Biochemist: The target is bacterial SsrA-binding protein: MSKEGINIVNRRARFEYELIDEYTAGIKLQGTEIKSIRNGKASLGEAYGMFILDELWIRDMHIAEYKYGSYANHEPKRPRKLLLNRHELKKIQKRLAEKGLTVVPTRLFIDDNGRAKLGIAVGRGKKKFDKRESIKRREDNRKMDRAMKR

The starting minibinder is: SEAARLAAQAFPQFLSHFASEVIFYFARRGLKYDPDNPEHRRARAARARKAFRSFLRFLRELRELRQ

Backbone model:
Amino acid sequence: MSKEGINIVNRRARFEYELIDEYTAGIKLQGTEIKSIRNGKASLGEAYGMFILDELWIRDMHIAEYKYGSYANHEPKRPRKLLLNRHELKKIQKRLAEKGLTVVPTRLFIDDNGRAKLGIAVGRGKKKFDKRESIKRREDNRKMDRAMKR
Amino acid sequence: SEAARLAAQAFPQFLSHFASEVIFYFARRGLKYDPDNPEHRRARAARARKAFRSFLRFLRELRELRQ
């Protein structure tokens, strides 16, 4: 568990994807984003990574606006660049040349030095699924999604 | 033409992710996508339009940030 106890897990990533490789990326977050994450107000379930001009960006990661940050607030779905060393970026980019592979976040946390980190994985969407397991996990996710939206 | 190059580089990645999301959309409802079912086709098409608009918005925002 991180020093500040913040660890937002993307349970859909392991349920819906066959994860091949995992990495830990840096991510620069604004103060209002950190405050919202401390209140659990972030959603990773629809987020994925994309290479644009040899940099890895995370799309559709939602961090809610912080209630008390009205004038200095962030855009909830702003594009966020992931910080990885060049070797890791080249390896991921090479893997993404294969069709059907994508980068998904697995967790968002604050490390021991107080820096925001995003766990990510290269994975393939599962083509086969256990209907009983899928339904149970979907029900749990649906309940969580409704609570966050409300 | 930077826009065209960005779109060409990014579009296959968008398609790979969207294909998985279609599978998950129906699986969450206890269903498998059936291309012969008109309701399934309409739902997929609606999701595709929304996802593609969001993808284009993302590319636009990213270009603005790089300026």

Structural biologist: All the structures and binding outcomes here are predictions, with no experimental measurements behind them.

Biochemist: What does Gly30→Leu + Leu62→His do to the binder?

Structural biologist: Predicted affinity falls sharply, and the mutant cannot be placed reliably on the target. Leu62, in helix 2, lies against target Ile52 and Trp57, a greasy patch that probably suits polar histidine poorly. Gly30 has no lasting target contact, though its loop may need glycine's flexibility. Either mutation could be responsible.

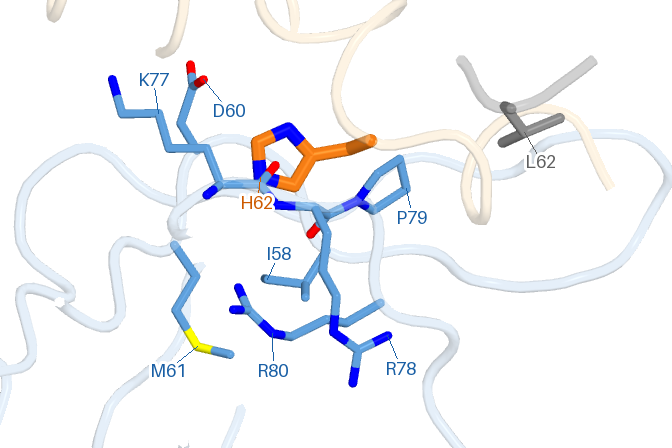
Leu62→His laid onto the earlier pose near target Ile58 and Pro79, with the old side chain gray, the new one orange and target residues blue. These views use one predicted model apiece and draw its polar contacts as dashes; a bond that most other predictions lack is treated as absent in the text.

Biochemist: How about Ser16→Trp, in helix 1?

Structural biologist: The modelled interaction gets far weaker. Ser16 sits against target Gly100 and hydrogen-bonds to its backbone, whereas the mutant has no dependable binding mode. So close to the backbone, there is probably no room for an indole ring.

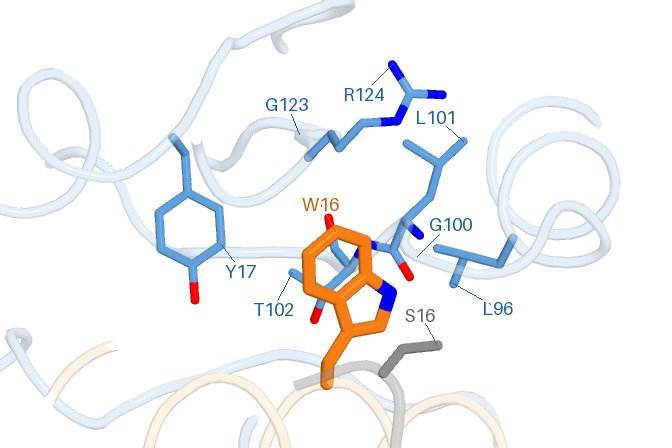
Ser16→Trp laid onto the earlier pose, near target Gly100, Leu101 and Thr102.

Biochemist: And Gln9→Phe + Glu21→Asp?

Structural biologist: The predicted effect is strongly negative, leaving the binder's placement uncertain. Gln9 hydrogen-bonds to the backbone of target Leu53, and Glu21 forms a salt bridge with target Arg12. Phenylalanine's side chain cannot make that hydrogen bond, and the shorter aspartate may not reach the arginine, but their effects cannot be separated.

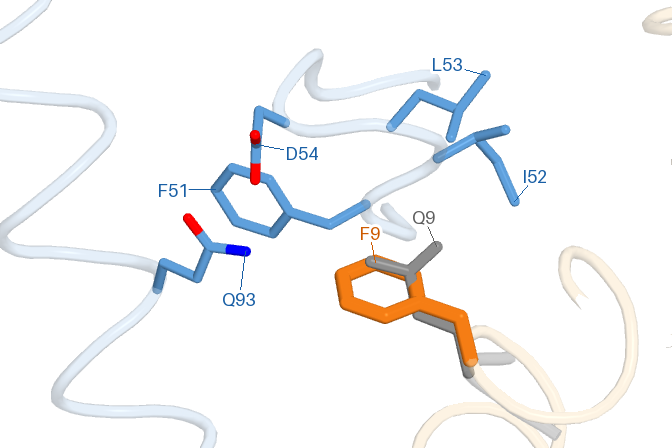
Gln9→Phe beside target Phe51, Leu53 and Asp54.

Biochemist: What happens with Phe24→Ile?

Structural biologist: Predicted affinity rises greatly, and this becomes the working design. From helix 1, phenylalanine touches only target Glu16, while isoleucine also meets Tyr17, Gly125 and Phe129. The compact, branched side chain seems to fit this surface better than a flat ring. Elsewhere, binder Ser54 gains a hydrogen bond to target Asp60.

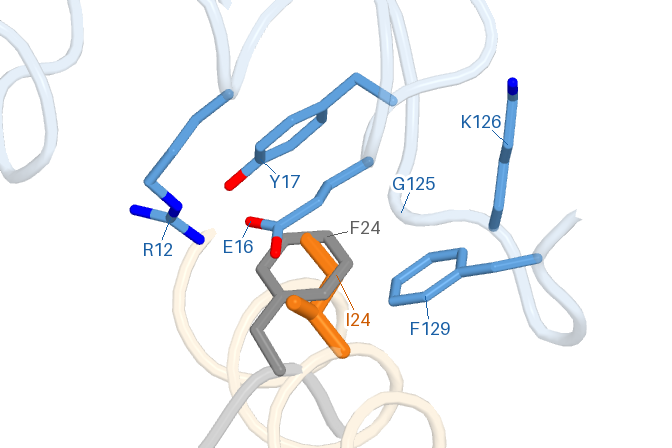
Phe24→Ile among target Glu16, Tyr17, Gly125 and Phe129.

Biochemist: On that background, what about Gln9→Glu?

Structural biologist: Predicted affinity is about the same, so Gln9 stays. Glutamate keeps a hydrogen bond to the backbone of target Leu53 and rests against Ile52 and Leu53. The position appears to tolerate a charge on a similarly shaped side chain.

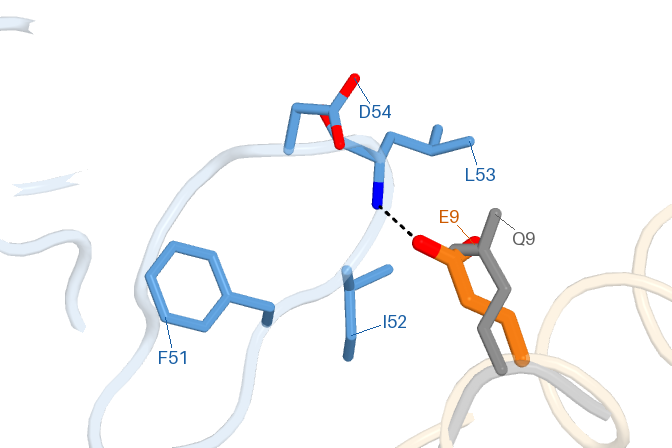
Gln9→Glu beside target Ile52 and Leu53.

Biochemist: What comes of Leu62→Val?

Structural biologist: The modelled interface improves, and Val62 is carried forward. Valine retains target Ile52 and Trp57 and adds Pro79, so a smaller hydrophobe may let helix 2 settle more snugly. Binder Phe58 now touches Ile52 too, and binder Arg66 trades contact with target Leu53 for a salt bridge to Glu55, although Ser54 loses its bond to target Asp60.

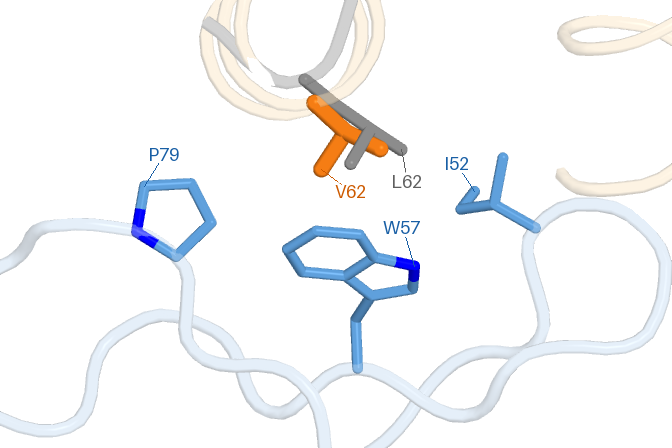
Leu62→Val with target Ile52, Trp57 and Pro79.

Biochemist: And Gln13→Val, in helix 1?

Structural biologist: The modelled interface deteriorates badly. Gln13 lies against target Met50 and Phe51 and hydrogen-bonds to the Phe51 backbone; valine, short and nonpolar, keeps only Met50. Binder Ser20 also loses target Tyr17, and Glu21 its salt bridge to target Arg12, suggesting that glutamine helps position the whole helix.

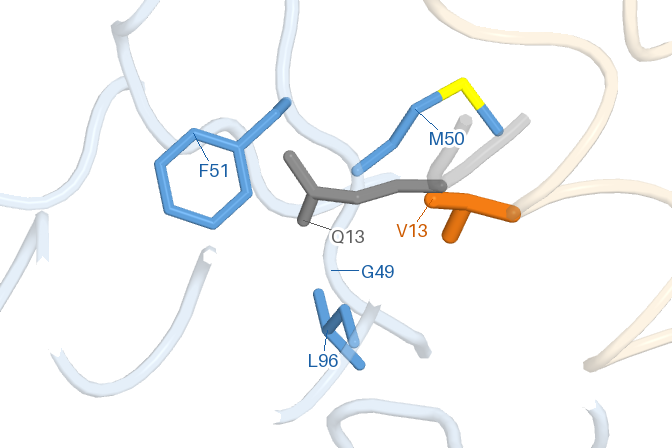
Gln13→Val near target Met50 and Phe51.

Biochemist: How does Leu6→Ala + Ala43→Val fare?

Structural biologist: The predicted effect is positive, and both join the working design. Leu6 touches target Ile52 and Leu53, alanine only Leu53. However, binder Glu2 now reaches Leu53, while Gln9 gains contact with target Phe51 and a hydrogen bond to the Asp54 backbone. Less bulk may let the start of helix 1 approach. Position 43, in helix 2, has no persistent target contact either way, but neither mutation can be credited alone.

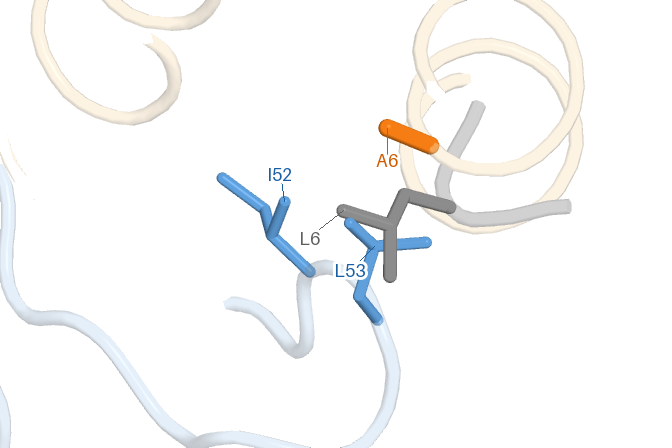
Leu6→Ala beside target Ile52 and Leu53.

Biochemist: What about Ser54→Trp, in helix 2?

Structural biologist: Predicted affinity falls steeply. Ser54 hydrogen-bonds to target Arg59 through both backbone and side chain. Tryptophan touches target Met50, Ile52, Arg59 and Pro79, but those bonds vanish and the binder sits differently. Its bulk probably forces a poorer overall fit.

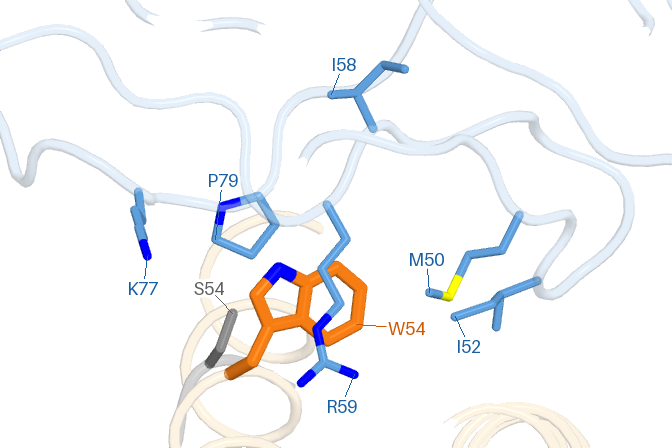
Ser54→Trp near target Met50, Arg59 and Pro79, with the old binder laid onto the new pose.

Biochemist: What does Gln13→Met give?

Structural biologist: The modelled interaction gets weaker. Methionine preserves contact with target Met50 and Phe51 and adds Leu96, but lacks glutamine's hydrogen bond to the Phe51 backbone. Extra hydrophobic contact apparently does not make up for that bond.

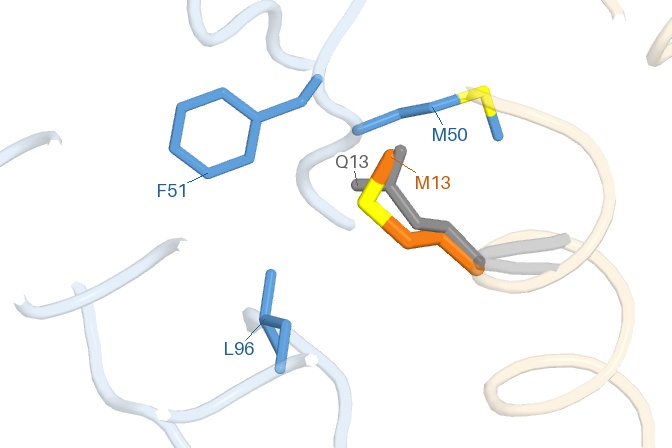
Gln13→Met with target Met50, Phe51 and Leu96.

Biochemist: And Glu39→Leu?

Structural biologist: The predicted effect is roughly neutral, and Glu39 remains. Neither residue engages the target consistently from this part of helix 2, which probably explains why removing the charge matters little.

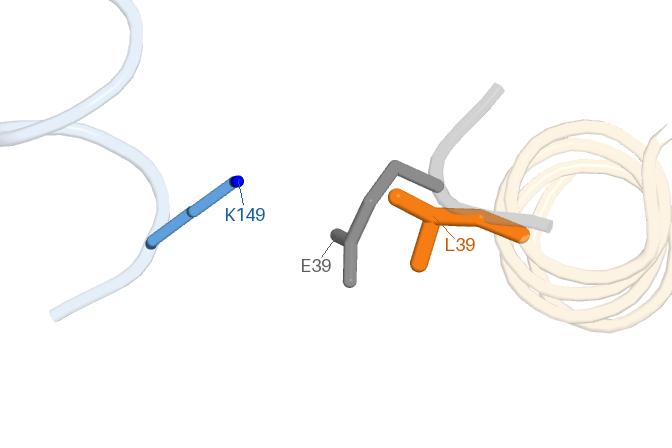
Glu39→Leu, shown with target Lys149.

Biochemist: What does Gln13→Val do now that Ala6 and Val43 are present?

Structural biologist: Again, predicted affinity falls a long way. Valine keeps target Met50 but gives up both the packing and the hydrogen bond with Phe51, which binder Gln9 also stops touching. Methionine retains that packing, which may be why it costs less.

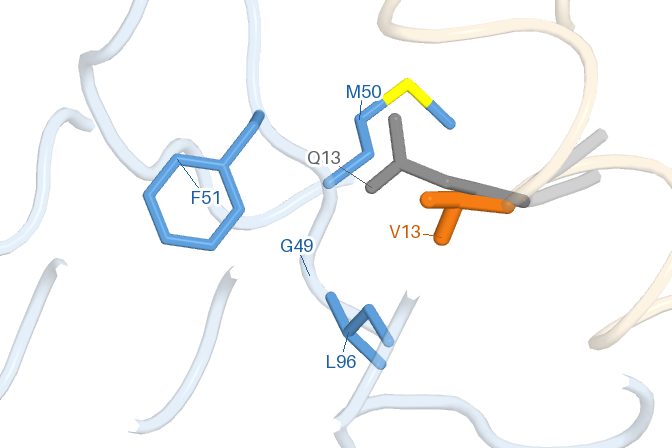
Gln13→Val beside target Gly49, Met50, Phe51 and Leu96.

Biochemist: How about Ile24→Lys?

Structural biologist: The modelled interface deteriorates. Isoleucine nestles against target Glu16, Tyr17 and Gly125. Lysine forms a salt bridge with Glu16 and a hydrogen bond to Tyr17, but packs against Glu16 alone. Binder Ala10 gains target Met50, while Glu21 loses its salt bridge to target Arg12. The new contacts seem worth less than those they replace.

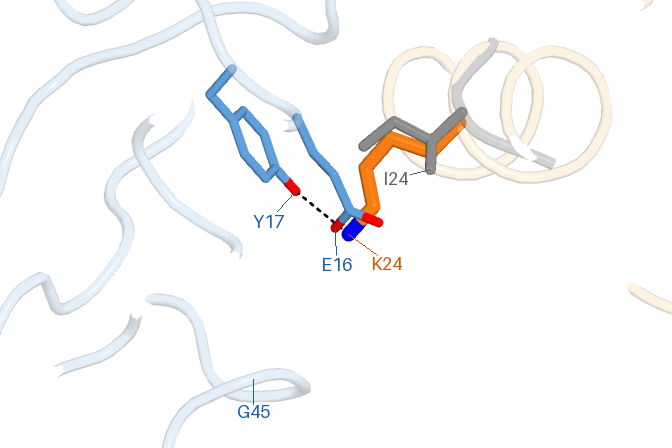
Ile24→Lys near target Glu16 and Tyr17, with the old binder laid onto the new pose.

Biochemist: And next door, Ile23→Leu?

Structural biologist: Predicted affinity hardly moves, so Ile23 is kept. Both isomers lean on target Lys127, whose flexible side chain can presumably accommodate either shape.

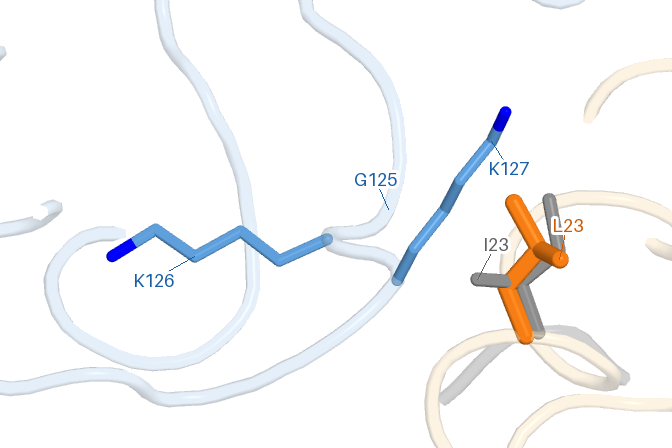
Ile23→Leu beside target Gly125, Lys126 and Lys127.

Biochemist: What happens with Ser54→Asn?

Structural biologist: The modelled interaction is about as strong as before, and serine stays. The backbone hydrogen bond to target Arg59 survives, while the side-chain one goes. Taken with the tryptophan mutant, this suggests that backbone placement matters more than the hydroxyl.

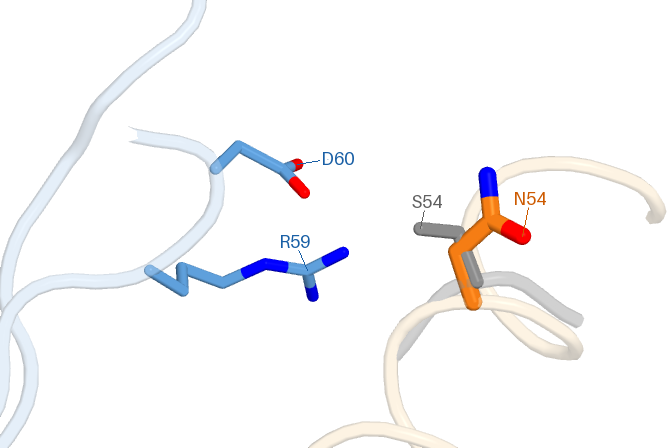
Ser54→Asn with target Arg59 and Asp60.

Biochemist: What about His17→Met, in helix 1?

Structural biologist: The predicted effect is heavily negative. His17 contacts target Tyr48 and Thr102 and hydrogen-bonds to the latter; methionine keeps only Tyr48. The binder shifts, and its Glu21 loses a salt bridge to target Arg12 and a hydrogen bond to Tyr17, though it also escapes the like charge of Glu46. The polar ring probably holds the helix in register.

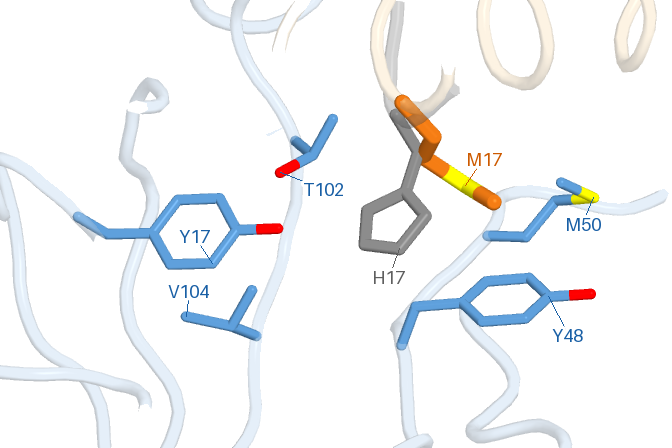
His17→Met among target Tyr17, Tyr48 and Thr102.

Biochemist: Which design comes out best overall?

Structural biologist: The one carrying Leu6→Ala + Phe24→Ile + Ala43→Val + Leu62→Val, whose predicted affinity is far above the starting design's: SEAARAAAQAFPQFLSHFASEVIIYFARRGLKYDPDNPEHRRVRAARARKAFRSFLRFLREVRELRQ

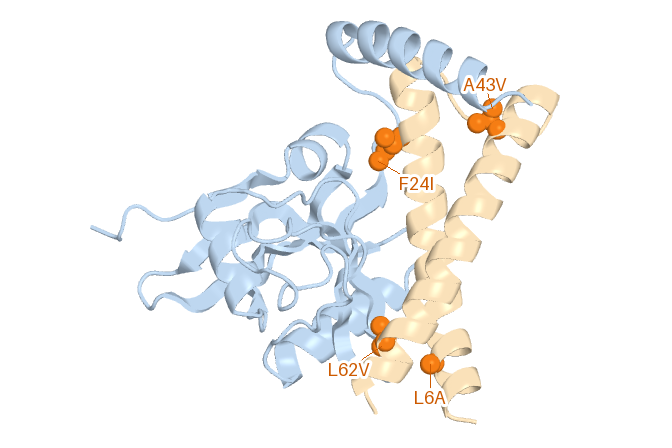
The final complex, with the target pale blue, the binder pale orange and side chains that differ from the start as orange spheres.

Biochemist: So what does this target want from a binder?

Structural biologist: Along helix 1, the predictions favor well-placed polar groups: Gln13 for the target's Phe51 backbone, a small Ser16 against Gly100, and His17 for Thr102. Binder Glu21 pairs with target Arg12, a link lost in several poorer mutants, and position 9 accepts glutamine or glutamate. On helix 2, serine or asparagine at 54 preserves the backbone bond to target Arg59.

They also favor compact, branched hydrophobes: Ile24 against target Tyr17 and Gly125, and Val62, alongside binder Phe58, on the patch formed by target Ile52, Trp57 and Pro79. Ala6 and Val43 are supported only as a pair. The models argue against tryptophan at 16 or 54, phenylalanine or lysine at 24, and trading the hydrogen bonds at 13 or 17 for nonpolar side chains.